The target was an HPt domain-containing protein from Pseudomonadota: MSAAIDPTESPEWEAARLEWWQQTKGELERLQQAVNGASPGSLKLETIYAPMHDMAGLAGVLGYPLLGKIARGLIETLRKGANPLDERMLTVAKAHLAALVALHAKDVRGEGGPAGVAVIAKLASIHA

The starting binder was a nanobody of 112 residues: EVQLVESGGGLVQAGGSLRLSCVASGIDVSKYAIAWYRQPPGNERDWVATIFKIVTDYADSVKGRFTVSRDNAKNTLYLQMNSLEPEDTATYYCWDMRNQIWGQGTLVTVSS

Structure prediction before any mutation:
């Protein structure tokens, strides 16, 4: 049993986590709507890049490494594809954002256990 | 007003080490998430590492080679880079979560 100090129990960490969590909800919903409404050639990478970039840099230290990993995976894949996004890259973006929205809605923390492994594997299987 | 100033970049041979500094003013580095990013020549900016309190996280490509740390008395973040590879060549920036402010960057060139 551990009685060691856990930084994720500090008021400052929790306040930062909650603020980020609430802002992220709005960002993910906005991005999902944009991607779902886009046709090939209509959505620029730049629309997705900054929010995913911020999530990739912050999620892990705020207790959500699975979300961070998915955001990094999306950026890595889209960076190699067409800009504006073609049909293949829109499919990739839709899948990653659907996963991020679902995991956010359920407050999935950490690596997500077996479900997290399954999500990562599924997203990897759609890689162009 | 918040300001971040990176320094410590330079030319280093592959396999070498380098320590970057990010001096902050207008923000307490002990209370906010601060991150290191890098922009390789001709490429987009990539996340490298983040520190928030004592919690750290690293991009897979740098795990085991790079260490982020903080000196609260000097309000400074460090990035210790070991076992450098030519692919680590980039301008390195620090970024602060609270104000979403970037520093001006410090160039690291790793020669083969």
């Amino acid at each position: 049993m551990s009685a060691a100090i856990d930084p994720t129990e500090s008021p400052e960490w929790e306040a930062a986590r909650l603020e980020w969590w609430q802002q992220t909800k709005g960002e993910l919903e906005r991005l999902q709507q944009a991607v779902n409404g886009a046709s090939p050639g209509s959505l620029k990478l730049e629309t997705i890049y900054a929010p995913m970039h911020d999530m990739a840099g912050l999620a892990g230290v705020l207790g959500y490494p699975l979300l961070g990993k998915i955001a990094r995976g999306l950026i890595e894949t889209l960076r190699k594809g067409a800009n504006p996004l073609d049909e293949r890259m829109l499919t990739v973006a839709k899948a990653h954002l659907a996963a991020l929205v679902a995991l956010h809605a359920k407050d999935v923390r950490g690596e997500g256990g077996p479900a997290g492994v399954a999500v990562i594997a599924k997203l990897a299987s759609i890689h162009a | 007003e918040v300001q971040l100033v990176e320094s410590g970049g330079g030319l280093v041979q592959a396999g070498g080490s380098l320590r970057l500094s990010c001096v902050a003013s207008g923000i307490d580095v002990s209370k906010y998430a601060i991150a290191w990013y890098r922009q390789p020549p001709g490429n987009e900016r990539d996340w490298v590492a983040t520190i928030f309190k004592i919690v750290t996280d690293y991009a897979d490509s740098v795990k085991g080679r790079f260490t982020v740390s903080r000196d609260n008395a000097k309000n400074t973040l460090y990035l210790q880079m070991n076992s450098l590879e030519p692919e680590d060549t980039a301008t390195y920036y620090c970024w602060d979560m609270r104000n979403q402010i970037w520093g001006q960057g410090t160039l690291v060139t790793v020669s083969s």

The site was largely helical. The binder's CDR2 covered a hydrophobic patch formed by target Pro7, Trp13, Ala16, Val61 and Leu62, while CDR3 reached target Trp20 and Leu58. From the binder's framework, Tyr37 and Trp102 lay against target His53, and Asp46 paired with target Arg79. Numbering is sequential along each chain and follows no antibody scheme. All structures and binding outcomes here were computed, not measured.

Seemingly, the V55W and D57L variant had far lower predicted affinity than the starting design, the first incumbent. In CDR2, Val55 had rested on target Pro7 and Val61, and Asp57 had grazed target Gly60 and Val61. The variant could not be placed reliably. Either the bulky indole or the loss of the carboxylate could have been responsible.

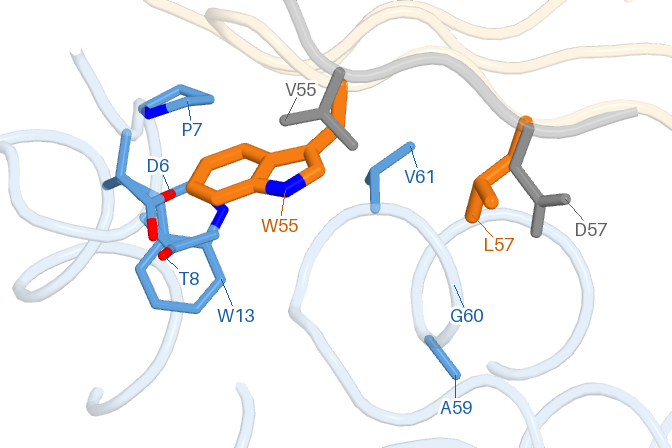
V55W and D57L on the earlier pose near target Pro7, Trp13, Gly60 and Val61, with old side chains gray, new ones orange and target residues blue. Only one of the repeated predictions is pictured each time, with dashes for its possible hydrogen bonds; a bond that most other predictions lack is treated as absent in the text.

The T50Y, D57Q and M97R substitutions severely compromised predicted affinity, leaving no credible binding mode. Binder Thr50 had hydrogen-bonded to the backbone of target Gly57, and Met97 in CDR3 had lain against target Trp20 and Leu58. A large ring at the former spot and a charge at the latter were both plausible liabilities, but neither could be separated from D57Q.

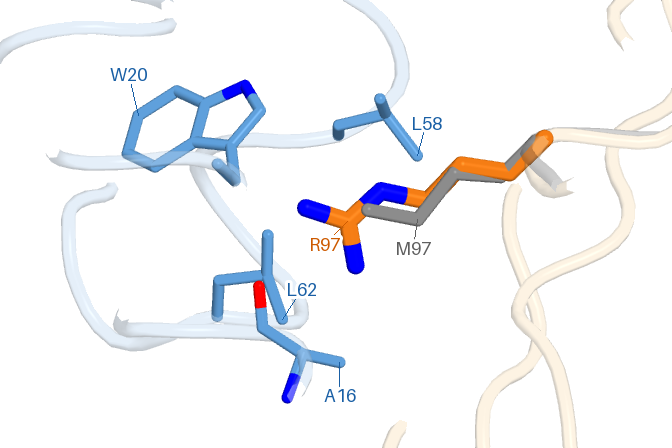
M97R on the earlier pose, beside target Trp20, Leu58 and Leu62.

With V29I, M97Y and R98K, modelled binding came out stronger, and this variant became the incumbent. Binder Tyr97 kept methionine's contact with target Leu58 and added a hydrogen bond to the backbone of target Gly57. Binder positions 29 and 98 had no persistent contact before or after, so the tyrosine was the likeliest contributor, though it was not tested alone. The gain came despite binder Tyr37 and Arg45 losing hydrogen bonds to target His53 and Tyr49, and binder Trp95 leaving target Leu58.

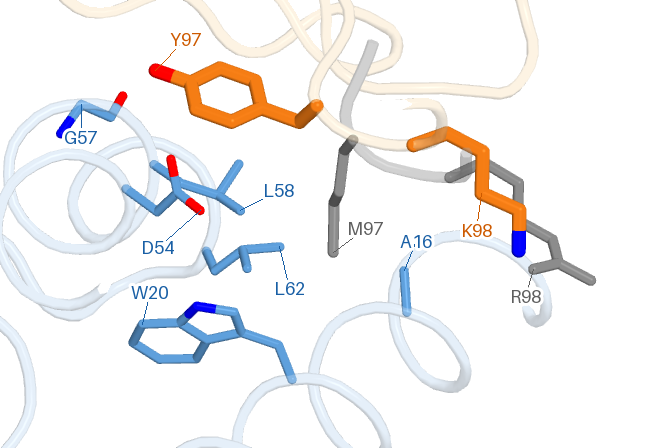
M97Y and R98K, with target Trp20, Asp54, Gly57 and Leu58.

The verdict on Y97I was reduced predicted binding. Isoleucine still touched target Leu58 but could not hydrogen-bond to target Gly57, suggesting that hydrophobic contact supplied only part of the tyrosine's value.

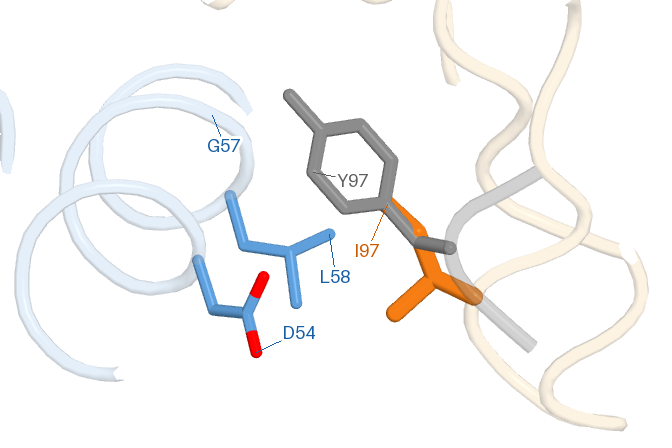
Y97I beside target Asp54, Gly57 and Leu58.

The T50S, F52G and T56I variant appeared to have lower computed affinity than the incumbent. Binder Ser50 preserved threonine's contacts, and position 56 gave up only a marginal one. Binder Phe52, however, had nestled among target Trp13, Ala16, Val61 and Leu62, which glycine scarcely reached. The binder shifted and its Tyr97 lost the hydrogen bond. Emptying that hydrophobic patch was probably the main cost.

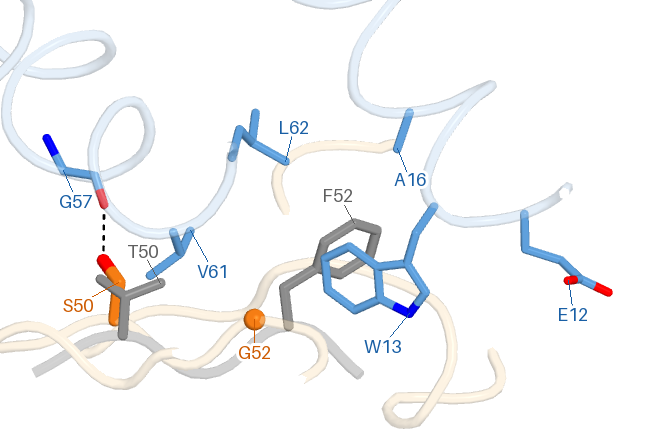
F52G and T50S, with target Trp13, Ala16, Gly57, Val61 and Leu62.

The D57V substitution sharply cut predicted affinity, and no dependable pose emerged. Binder Asp57 had only brushed target Gly60 and Val61, so its contacts did not explain so large a loss. A branched, nonpolar side chain may have been ill suited to this approach to the helix.

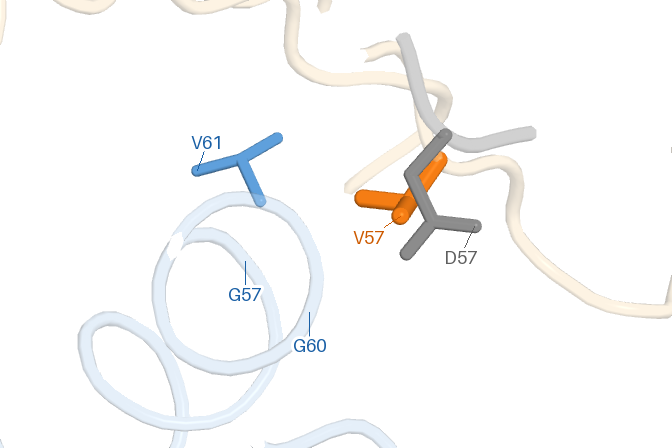
D57V near target Gly57, Gly60 and Val61.

With T50M, modelled binding came out far weaker, with no well-defined complex. Binder Thr50 had offered a hydroxyl to the backbone of target Gly57 while touching target Val61. Glycine lets a partner come very close to a helix, and methionine, longer and without a hydroxyl, probably could not fit that arrangement.

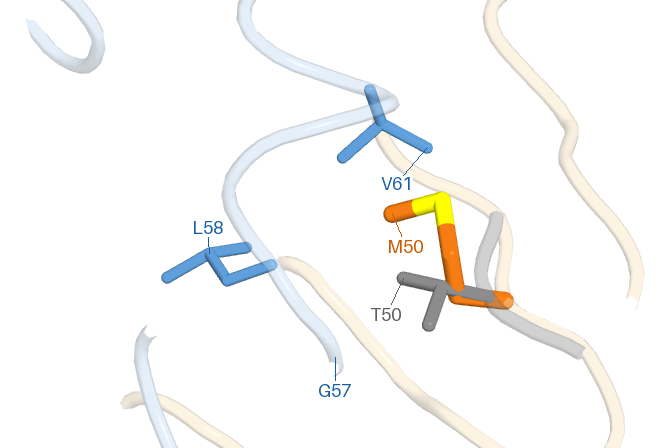
T50M on the earlier pose, against target Gly57, Leu58 and Val61.

For T56K and Y97Q, the computed verdict was reduced binding. Binder Lys56 remained peripheral, while Gln97 met target Asp54 in place of Gly57 and Leu58. The pose moved, costing binder Thr50 its hydrogen bond and binder Phe52 its contact with target Trp13. The tyrosine may have helped hold the binder in register, although the lysine could also have disturbed it.

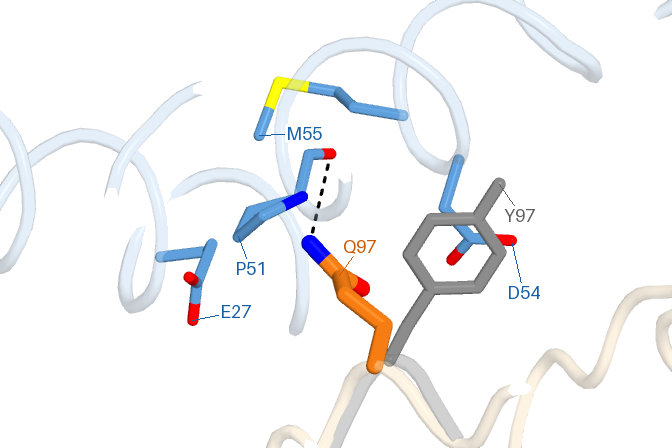
Y97Q near target Glu27, Pro51, Asp54 and Met55, with the old binder laid onto the new pose.

The D57F variant's predicted affinity fell far below the incumbent's. An aromatic ring might have been expected to improve on aspartate's light touch with target Gly60 and Val61, yet the binder found no convincing placement. As with valine, a hydrophobic replacement seemed poorly tolerated.

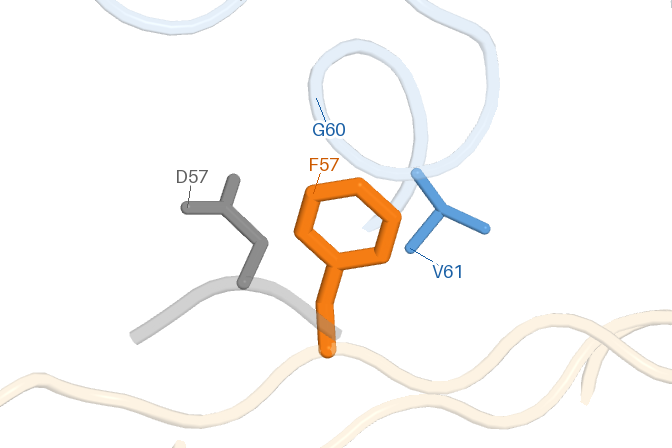
D57F beside target Gly60 and Val61.

The F52N substitution badly compromised modelled affinity and left the pose uncertain. It exchanged the ring that had covered target Trp13, Ala16, Val61 and Leu62 for a small amide. Those nonpolar side chains would offer little compensation for stripping water from a polar group.

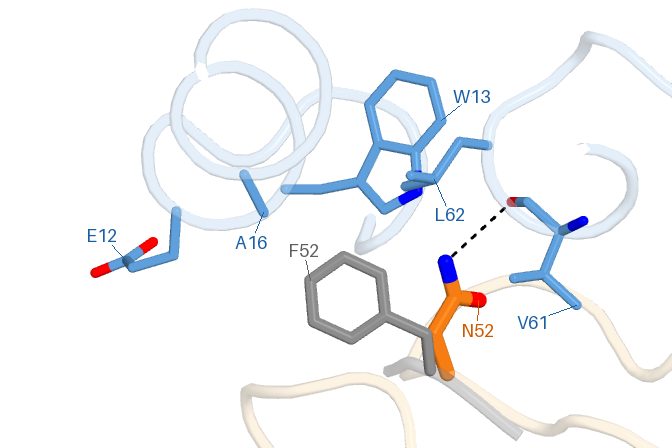
F52N among target Trp13, Ala16, Val61 and Leu62.

With F52I and D57F, predicted binding came out far weaker, again without a reliable complex. D57F had done as much on its own, so this said little about whether isoleucine could replace phenylalanine against target Trp13 and Val61.

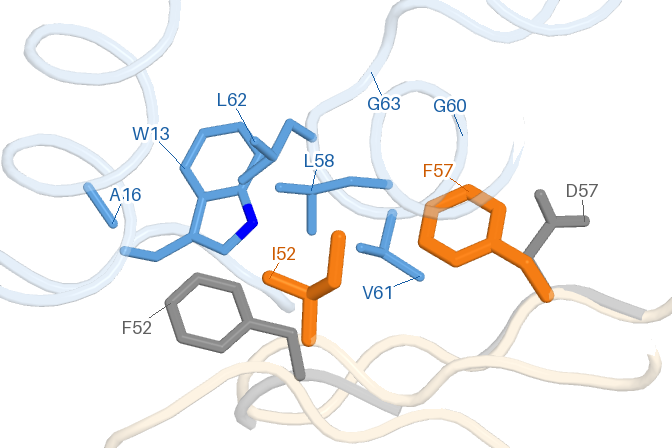
F52I and D57F on the earlier pose, with target Trp13, Ala16, Gly60, Val61 and Leu62.

The verdict on T50H was greatly reduced predicted binding, with no settled pose. Histidine can form hydrogen bonds, but its ring was probably too large for threonine's place against target Gly57 and Val61. That reading fitted methionine and tyrosine too, and also serine, which had kept the bond.

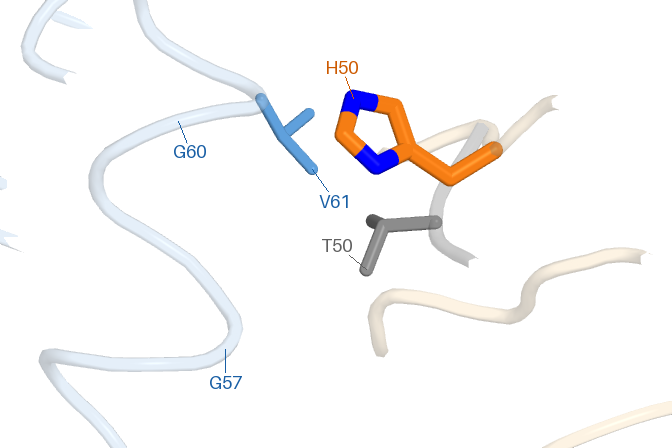
T50H beside target Gly57, Gly60 and Val61.

Seemingly, the D57S variant had lower computed affinity than the incumbent. Serine sat more snugly on target Gly60 and Val61 than aspartate had, and binder Tyr97 gained contact with target Asp54, so the contacts did not account for the loss. A small polar residue was tolerated better than valine or phenylalanine, but the carboxylate apparently contributed something more, perhaps through electrostatics or the shape of CDR2.

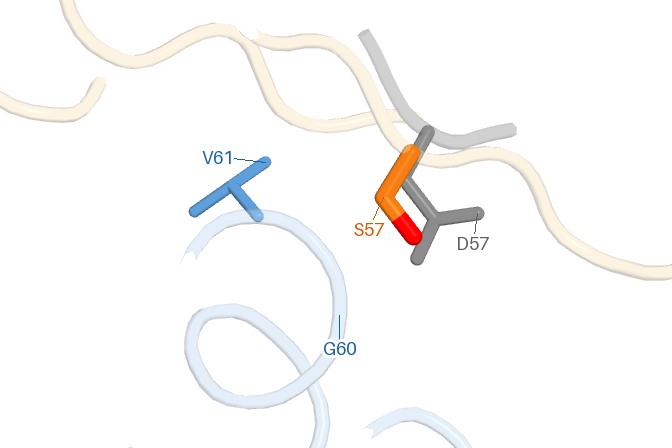
D57S against target Gly60 and Val61.

The Y97K substitution lowered predicted affinity. Lysine formed salt bridges with target Glu27 and Asp54, but in a different pose and without tyrosine's hold on target Gly57 and Leu58. The new charge pairs apparently did not repay the loss of the original arrangement.

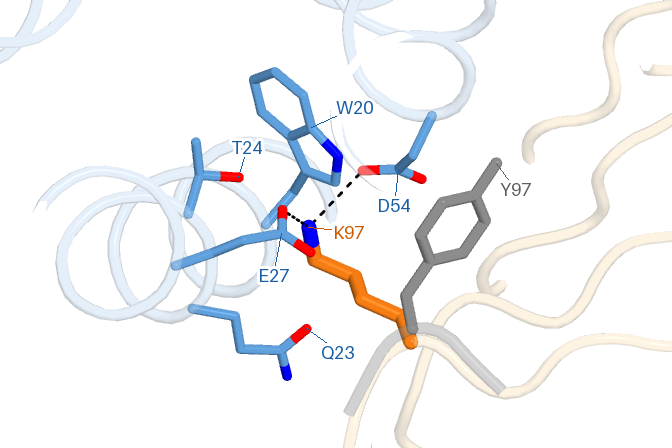
Y97K near target Trp20, Glu27 and Asp54, with the old binder laid onto the new pose.

With F52A and I54W, modelled binding came out far weaker, and no trustworthy pose remained. Alanine removed the ring from the patch around target Trp13, while tryptophan added bulk where binder Ile54 had met target Pro7. The earlier variant with glycine at binder position 52 had still docked, so the missing ring may not have been the whole explanation.

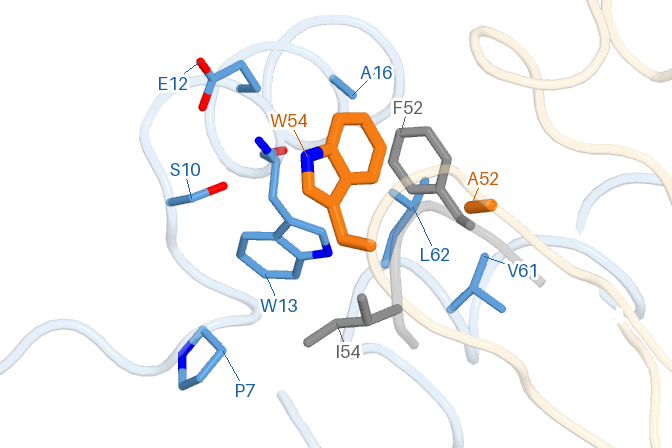
F52A and I54W, with target Pro7, Trp13, Ala16 and Val61.

The verdict on F52L and Q100K was improved predicted binding, and both were carried forward in a new incumbent. Binder Leu52 no longer reached target Ala16 but still covered target Trp13, Val61 and Leu62. In CDR3, Gln100 had only skimmed target Asp54, whereas Lys100 formed a salt bridge with it, and binder Tyr97 now leaned on the same aspartate. Plausibly the leucine preserved the hydrophobic seat while the lysine added a charge pair, though neither was tested alone.

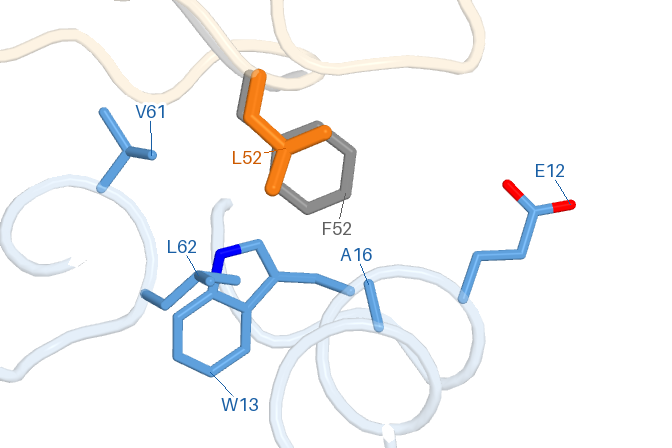
F52L among target Trp13, Ala16, Val61 and Leu62.

The I54L and W95I variant had lower expected affinity than this incumbent. Binder Leu54 retained the contact with target Pro7, but Ile95 hardly reached target His53, against which the tryptophan had rested. Losing that broad aromatic face seemed the likelier cause.

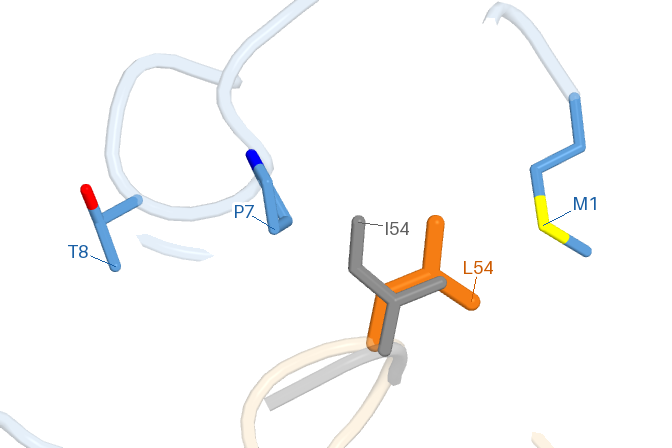
I54L near target Met1, Pro7 and Thr8.

The K53L substitution boosted predicted affinity and was kept. Binder Lys53 had made only glancing contact with target Glu12, forming no salt bridge despite their opposite charges. Leucine settled against both Glu12 and Trp13 of the target, probably extending the nonpolar surface buried by neighboring binder Leu52.

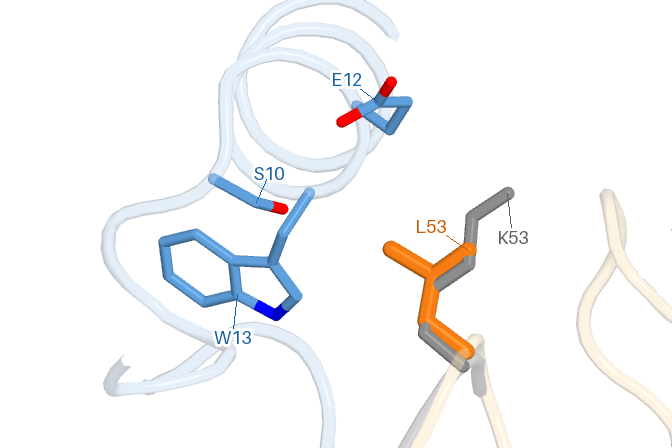
K53L beside target Ser10, Glu12 and Trp13.

That variant was the best overall, with a confidently modelled interface and far better predicted binding than the start. It carried V29I, F52L, K53L, M97Y, R98K and Q100K: EVQLVESGGGLVQAGGSLRLSCVASGIDISKYAIAWYRQPPGNERDWVATILLIVTDYADSVKGRFTVSRDNAKNTLYLQMNSLEPEDTATYYCWDYKNKIWGQGTLVTVSS

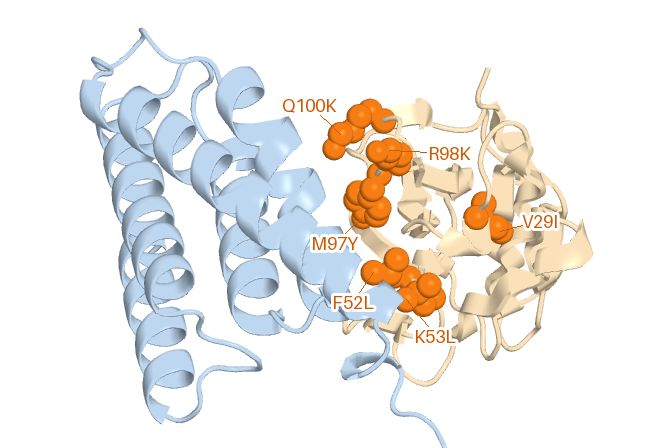
The final complex, with the target pale blue, the binder pale orange and side chains that differ from the start as orange spheres.

Taken together, the predictions favored a binder that kept small polar residues close to the target's helical glycines and put hydrophobic ones on the adjoining patch. In the binder's CDR2, that meant Thr50 bonding to the backbone of target Gly57, and Asp57 beside target Gly60. It also meant Leu52 on target Val61 and Leu62, Leu53 on target Glu12 and Trp13, and Val55 on target Pro7 and Val61.

In CDR3 they favored Tyr97, whose ring spanned target Asp54, Gly57 and Leu58, although its hydrogen bond was absent from the final model, together with Lys100 opposite target Asp54. The binder's aromatic Tyr37, Trp95 and Trp102 surrounded target His53, and its Asp46 paired with target Arg79, though of these only Trp95 was varied. The binder changes that the predictions disfavored were bulk at position 50, a small or polar residue at 52, any tested replacement for Tyr97, and loss of Asp57, especially to a hydrophobic side chain.